# Redesigning a three-helix minibinder against a C2 domain

The target is a C2 domain-containing protein from Tetrapoda, and the binder is a 90-residue minibinder.

Target sequence: MALIVHLKTVTDLRGKGDRIAKVAFRGLSFYSRVLENCEDEARFDETFRWPIASNIDGNEMLEIQVFNYSKVFTNRLIGTFRMVLQKVVEEAQLEVMDTLIDDNNSAIRVCISVTPRTLPC

Starting design: NNNLDGLSPAEREDIHYDRVVNLADELADVLEALQKAPDSKKLQKRARKLLKKIKKRIKKLKDPAHIAKFEKQYKKDKQRFKDIMARAAQ

Here is the predicted structure of the unmutated complex.
Amino acid sequence: MALIVHLKTVTDLRGKGDRIAKVAFRGLSFYSRVLENCEDEARFDETFRWPIASNIDGNEMLEIQVFNYSKVFTNRLIGTFRMVLQKVVEEAQLEVMDTLIDDNNSAIRVCISVTPRTLPC
Amino acid sequence: NNNLDGLSPAEREDIHYDRVVNLADELADVLEALQKAPDSKKLQKRARKLLKKIKKRIKKLKDPAHIAKFEKQYKKDKQRFKDIMARAAQ
């Protein structure tokens, strides 16, 4: 059994920069690759998988953070997206386009697909 | 560049912050390449240009912690550039 998250795109970004995303569930996080020289769109198109020993509770949360990546400095958080997995548990798959809230309350849009599935172990 | 009209002071600070970071990242690449090819006039010129842009862009920041962090890195990078040029002159 696994939670599968397909991070497709992040849009309405400001400025130009290298972008990286962090996807977290149940205290386990993965980083995307660095997308170089993005402007208003970062097309990650990456899939992240969490092995699941126990069923997902609908109250559990998925978190996605998007950063400006730097090789010289600590990455700067652009925005955070959080969702409860209630609908993912109910519907087996969910595609979401929703708003990240950045530190300055500016809206950034994320398109994701989230699927709970049973994997053979 | 992005249009800064209508942005909050914090949003403007983030934009200037990110611009300094992007310049510093490029300068790190240029200095690495210059260390391997110190006689390259193209790389020397680019390094000088980036150092000037970084110094100018830092002046647009308002947050003292951001300014201090970037001034420290700027001084470190400027010294690294001088050291590379001094070794190449031998």

Every structure and outcome below is a prediction model's reading of the interface, not a laboratory measurement.

## L7N + E11K + D14G + D25E

With L7N + E11K + D14G + D25E, predicted binding weakened greatly, and the starting design was kept. The model could not settle on a way of docking this variant. In the starting design, three of these residues did real work from helix 1: E11 paired with the target's R14, D14 with its R76, and D25 hydrogen-bonded to S70 and to the backbone of K71 and V72. L7, in the loop before the helix, made only slight contact with R14. E11K probably hurt, since it puts a positive charge near the target's R14, but the four mutations cannot be separated.

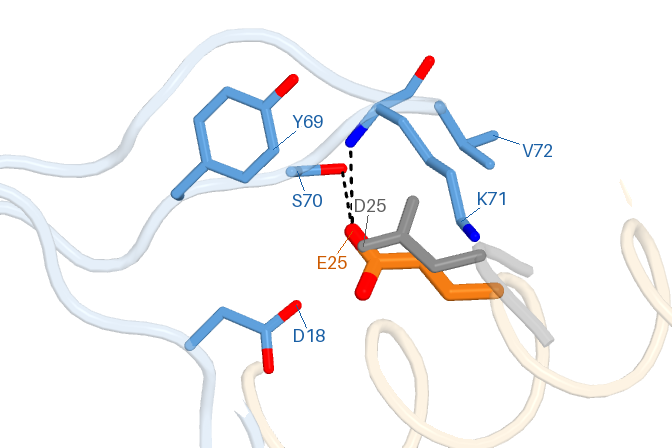
Close-up of D25E, with the old side chain in gray, the new one in orange and the target's D18, Y69, S70, K71 and V72 in blue. Only one of the repeated predictions is pictured each time, with dashes for its possible hydrogen bonds; the text follows the consensus of the predictions, so the two can differ.

## L7M + A10Q + D18P + D25S

One would expect the L7M + A10Q + D18P + D25S variant to bind the target much more weakly than the best design so far, which remained the starting design. Again no reliable docked arrangement emerged. Binder D18 had hydrogen-bonded to the target's N68 and formed a salt bridge with R76, while A10 sat at the edge, near N104. Proline cannot offer the charge that met R76, which may be part of the problem, though the blame could be shared among the four.

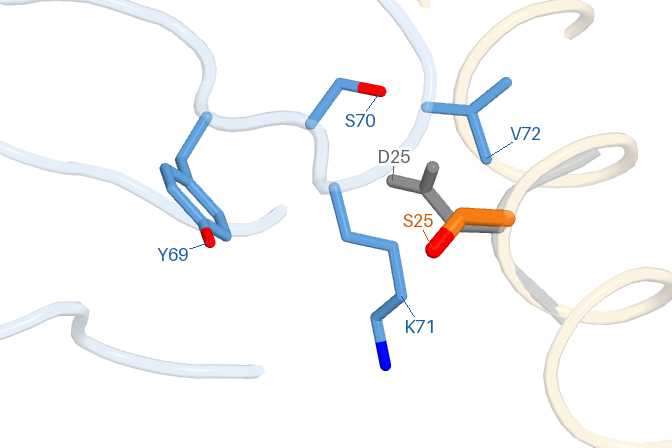
Close-up of D25S, the variant laid onto the earlier design's pose, with the target's Y69, S70, K71 and V72.

## A10T

Of the two, the best design so far and the A10T variant, neither was the better predicted binder, so the starting design stayed in place. A10 lies near the beginning of helix 1 and had only grazed the target's N104; T10 made no lasting contact. Nearby, E11 no longer rested against N104 and D14 lost its hydrogen bond to it. The natural inference is that contacts with N104 contribute little here.

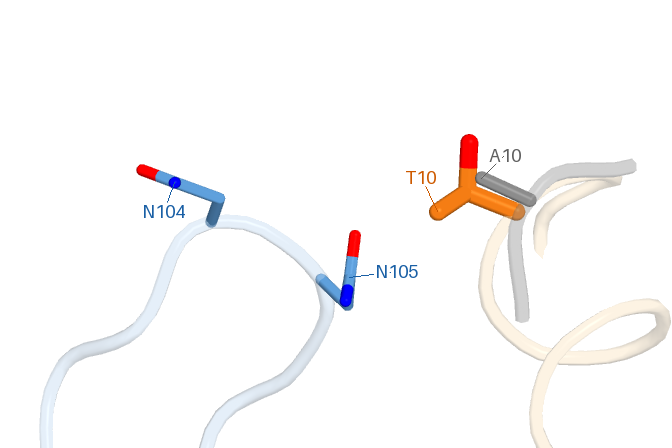
Close-up of A10T, with the target's N104 and N105.

## D14Q

Where D14Q was made, the binder's predicted affinity was preserved, and the starting design was still the one to beat. D14 had a salt bridge with the target's R76 and a hydrogen bond to N104. Q14 has no charge, yet it hydrogen-bonded to both residues and still lay against R76. Glutamine's polarity probably made up for the missing charge.

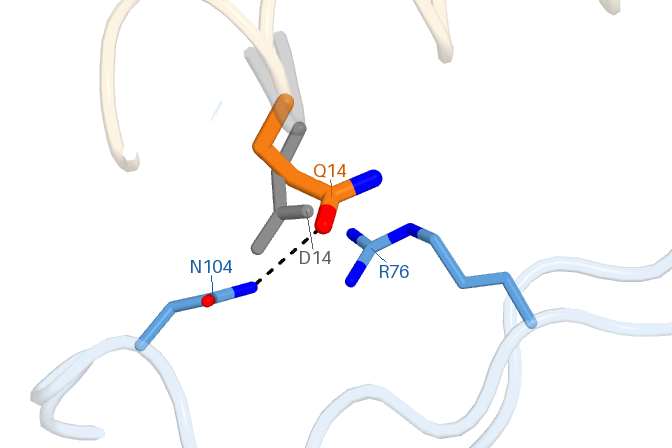
Close-up of D14Q, with the target's R76 and N104.

## D25Q

Once D25Q was made, the predicted interaction with the target was severely undermined, and the variant was set aside. This mutation stood alone, so the loss belongs to it. D25, in the middle of helix 1, had hydrogen-bonded to the target's S70 and to the backbone of K71 and V72. Q25 kept only its contact with K71. Glutamine can hydrogen-bond too, so its extra length is the likelier culprit: the longer side chain seems not to fit where aspartate did.

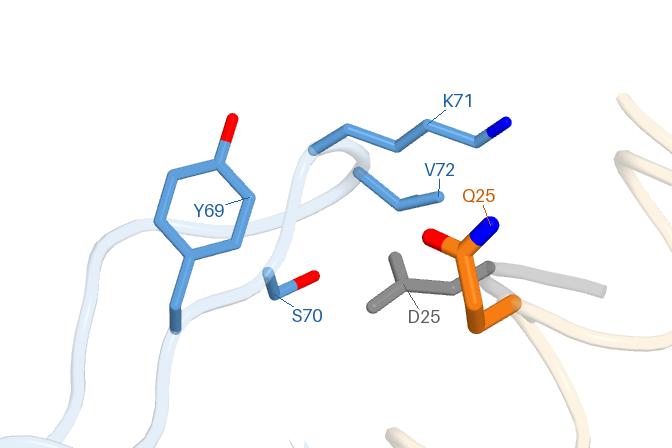
Close-up of D25Q, with the target's Y69, S70, K71 and V72.

## E11Q + Y17Q + D18E + N22Q

The likely effect of E11Q + Y17Q + D18E + N22Q was that predicted binding got weaker, a plain loss rather than a collapse, and the starting design was retained. Q11 gave up the salt bridge with the target's R14, and Q17 had only slight contact with R76, where the tyrosine had rested. E18 kept its salt bridge with R76 and added one with the target's R19, but lost the hydrogen bond to N68. Q22 exchanged a hydrogen bond to the backbone of K16 for one to N37. Replacing Y17's broad aromatic ring with a smaller polar group may have cost something, but no single mutation can be blamed.

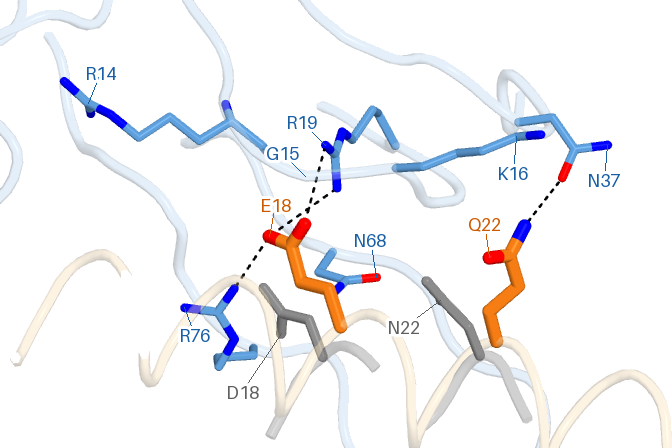
Close-up of D18E and N22Q, with the target's R14, G15, K16, R19, N37, N68 and R76.

## A24F

With A24F, predicted binding improved, and this variant became the best design so far. Position 24 is on helix 1, facing the target's F73, and both the alanine and the phenylalanine lay against that residue. The partner did not change, but the side chain grew from a methyl group to one carrying an aromatic ring. The probable reason for the gain is a larger nonpolar surface against F73.

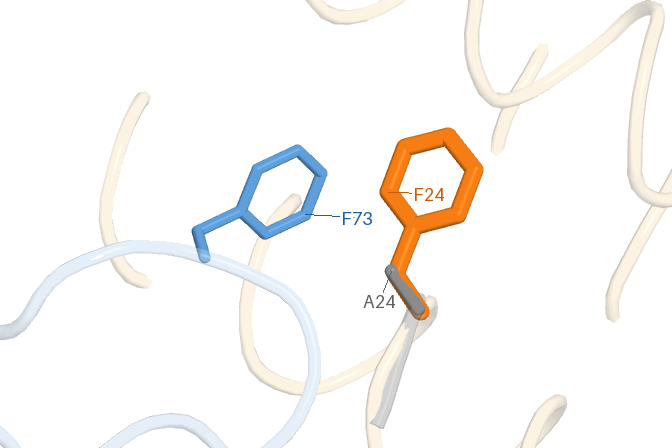
Close-up of A24F, with the target's F73.

## E11S + Y17F + N22L + Q73R

One would expect the E11S + Y17F + N22L + Q73R variant to bind the target far more weakly than the best design so far, so the A24F design was kept. The model found no dependable pose. Before the change, E11 lay against the target's N104, Y17 against R76, and Q73, on helix 3, against V72 and F73, while N22 hydrogen-bonded to the backbone of K16. Leucine's side chain cannot make that last hydrogen bond, a possible contributor among four suspects that were not tested separately.

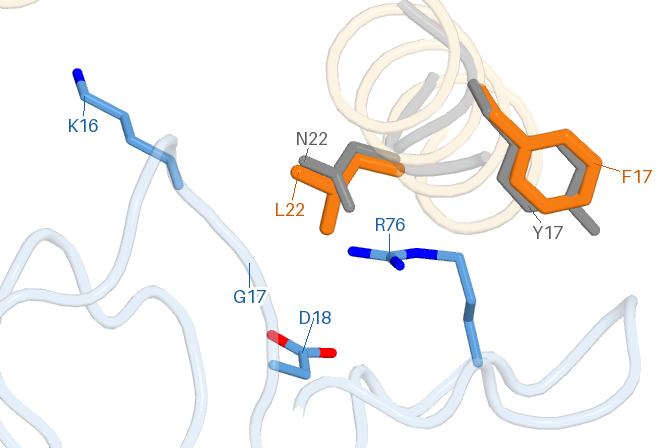
Close-up of N22L and Y17F, the variant laid onto the earlier design's pose, with the target's K16, G17, D18 and R76.

## D14E

Of the two, the best design so far and the D14E variant, neither was predicted to bind better, and the A24F design was carried on. E14 kept the salt bridge with the target's R76 and the hydrogen bond to N104, and added a salt bridge with R14. The contacts do not explain why this extra pairing brought no gain.

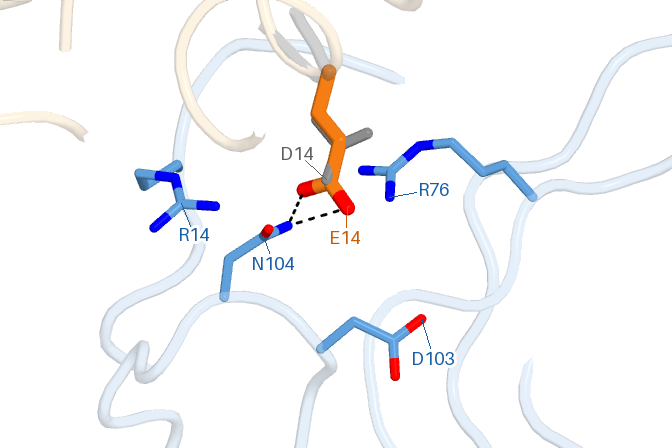
Close-up of D14E, with the target's R14, R76, D103 and N104.

## D14F

Where D14F was made, predicted affinity held level, and the A24F design remained the reference. F14 lost both the salt bridge with the target's R76 and the hydrogen bond to N104, but still lay against R76. Its neighbor I15 now rested against R14. An aromatic ring can pack well on an arginine side chain, which may have offset the lost charge pairing.

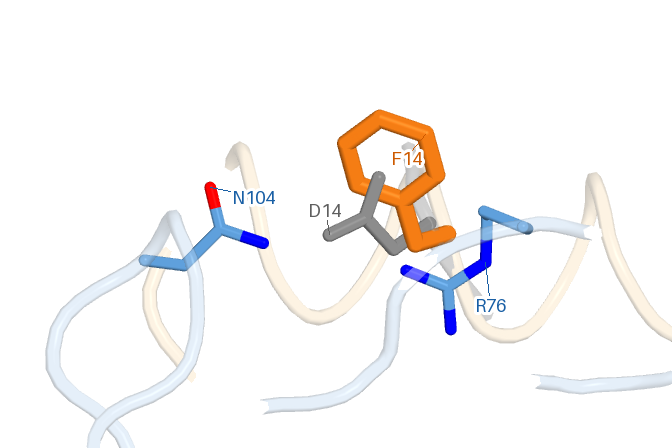
Close-up of D14F, with the target's R76 and N104.

## E11L + D14I + I15V + K69L

Once E11L + D14I + I15V + K69L was made, the predicted interaction with the target was strengthened, and this variant became the best design so far. L11 moved from the target's N104 to R14, and I14 stayed against R76 without the salt bridge. V15 made slight contact with R14. On helix 3, L69 lay against F73, as K69 had. Greasier side chains probably suit F73 and the carbon-rich parts of the arginines, but the gain belongs to the set, not to any one member.

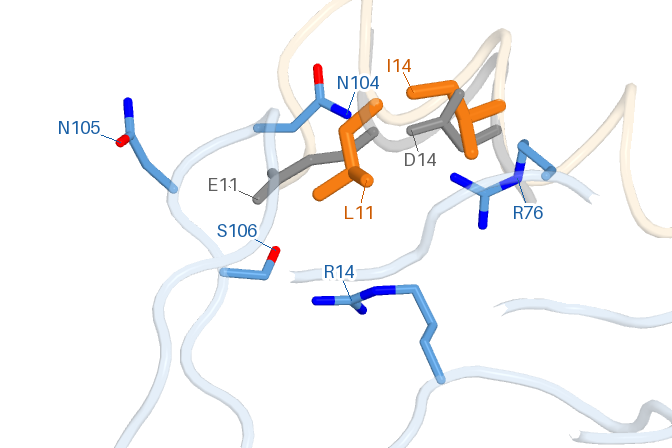
Close-up of E11L and D14I, with the target's R14, R76, N104, N105 and S106.

## Y17E + D18E + L69M + Q73M

The likely effect of Y17E + D18E + L69M + Q73M was that predicted binding got much weaker, and the preceding design was kept. The binder no longer had a trustworthy placement on the target. Y17 and D18 had both met the target's R76, while L69 and Q73 had lain against F73. An acid at position 17 should not repel an arginine, so charge offers no simple explanation, and the contacts do not supply another.

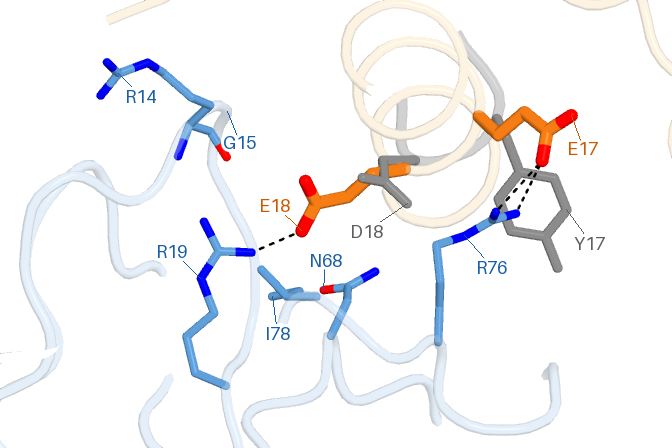
Close-up of D18E and Y17E, with the target's R14, G15, R19, N68, R76 and I78.

## D25A + A28L + L69N + Q73M

With D25A + A28L + L69N + Q73M, predicted binding weakened drastically, and the best design so far stood. No convincing pose was found. Alanine's side chain cannot form the hydrogen bonds that D25 made to the target's S70 and to the backbone of K71 and V72, a likely part of the loss. A28 had only skimmed K71 and V72, and the share of the other three mutations is unknown.

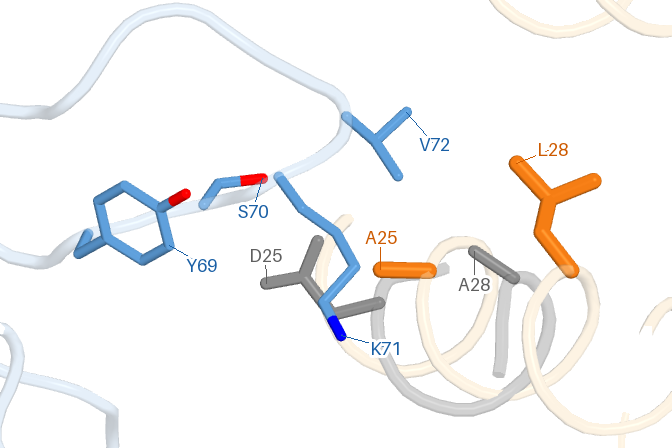
Close-up of D25A and A28L, the variant laid onto the earlier design's pose, with the target's Y69, S70, K71 and V72.

## L7M + I14M + D25E + L69Y

One would expect the L7M + I14M + D25E + L69Y variant to bind the target far more weakly than the best design so far, which was left unchanged. Yet most contacts survived: M14 stayed against the target's R76, and Y69 against F73, with a new hydrogen bond to T74. E25 kept its hydrogen bonds to S70 and the backbone of K71 but lost the one to V72. Glutamate's extra length may again fit poorly, though the contacts account for only part of so large a drop.

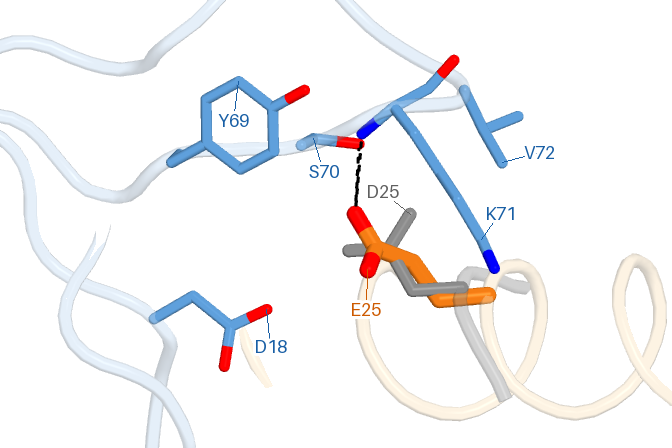
Close-up of D25E, with the target's D18, Y69, S70, K71 and V72.

## A10Q + I14Y + D25N + L69Q

Of the two, the best design so far and the A10Q + I14Y + D25N + L69Q variant, neither came out as the better predicted binder, and the former was kept. N25 hydrogen-bonded to the target's D18 and to the backbone of Y69 and K71, though it lost the bonds to S70 and V72. Y14 lay against R76 and N104, and Q69 stayed on F73. N22 lost its hydrogen bond to K16. Asparagine is close to aspartate in size, which may be why position 25 accepted it here.

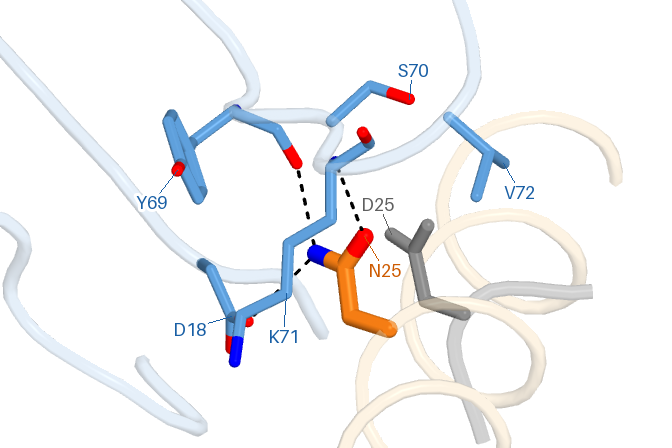
Close-up of D25N, with the target's D18, Y69, S70, K71 and V72.

## A10P + L11V + D18N + L69I

Where A10P + L11V + D18N + L69I was made, predicted affinity slipped badly, and the variant was dropped. N18 kept the hydrogen bond to the target's N68 but, being neutral, lost the salt bridge with R76, a plausible part of the cost. V11 no longer reached R14, P10 made no lasting contact, and I69 still lay against F73. The mutations were not tested separately.

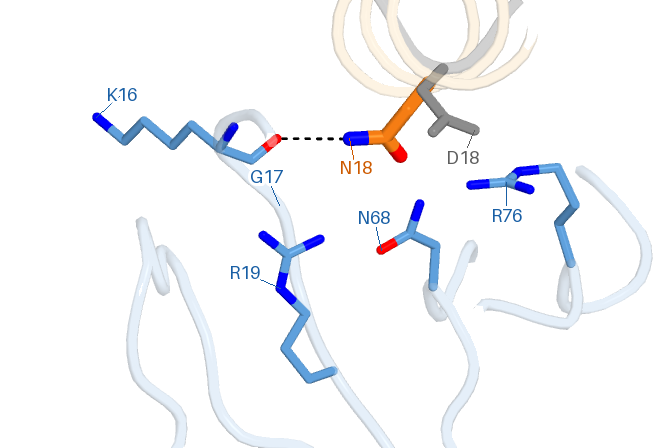
Close-up of D18N, with the target's K16, G17, R19, N68 and R76.

## L11Q

Once L11Q was made, the predicted interaction was preserved as in the best design so far, which was not replaced. L11 had rested against the target's R14; Q11 lay against N104 instead. A polar side chain is at home beside asparagine, which may have balanced the lost contact.

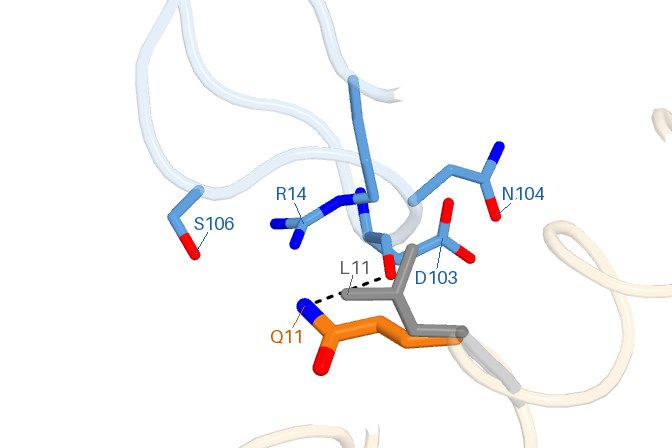
Close-up of L11Q, with the target's R14, D103, N104 and S106.

## A10S + D18E + L69F + F70L

The likely effect of A10S + D18E + L69F + F70L was that predicted binding got far weaker, and the best design so far held its place. E18 kept both the hydrogen bond to the target's N68 and the salt bridge with R76, and F69 and L70 still lay against F73. L7 gained contact with R14, while Y17 came away from R76. These modest shifts do not explain so large a loss.

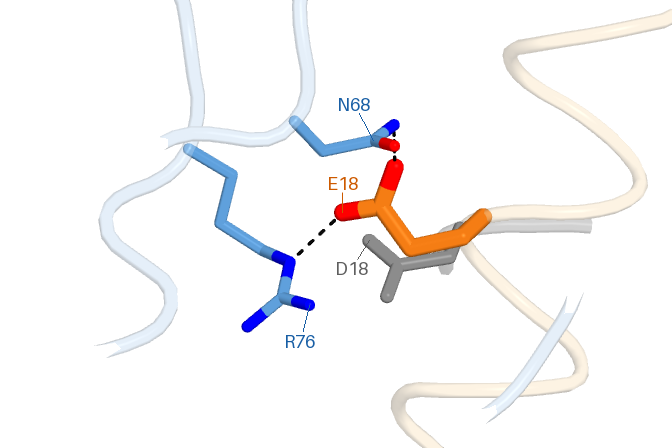
Close-up of D18E, with the target's N68 and R76.

## The final design

The best design overall carries A24F, E11L, D14I, I15V and K69L, and is predicted to bind better than the starting design.

Final design: NNNLDGLSPALREIVHYDRVVNLFDELADVLEALQKAPDSKKLQKRARKLLKKIKKRIKKLKDPAHIALFEKQYKKDKQRFKDIMARAAQ

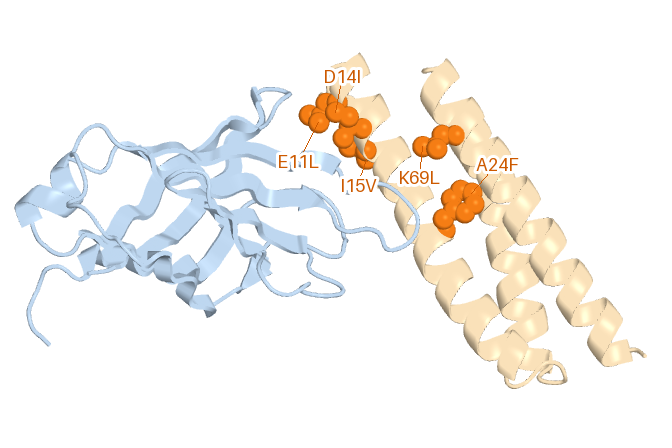
The whole final complex, target in pale blue and binder in pale orange, with the side chains that differ from the start as orange spheres.

## What this target wants from a binder

The predictions favor a helix 1 that puts a short, hydrogen-bonding side chain at position 25, facing the target's S70, K71 and V72. Aspartate is the safest choice. Glutamine alone was very costly, and glutamate, serine and alanine appeared only in combinations that fared far worse. Asparagine was tolerated in one combination.

The target's F73 wants nonpolar bulk. A24F is the clearest lesson, because it improved the prediction by itself. Leucine at position 69 came with a gain, but only as part of a set, and glutamine there was tolerated in another.

Near the target's R76, position 14 is forgiving: acidic, amide and aromatic side chains were predicted to do equally well when tested singly, and isoleucine belongs to the final design. Position 11 also has some latitude, with leucine and glutamine predicted equivalent in the final background; lysine beside R14 is best avoided on grounds of charge, though it was tried only in combination.

D18, Y17 and N22 are best left alone. Every variant that changed them was predicted to be worse, although always alongside other mutations, so their individual importance remains an inference.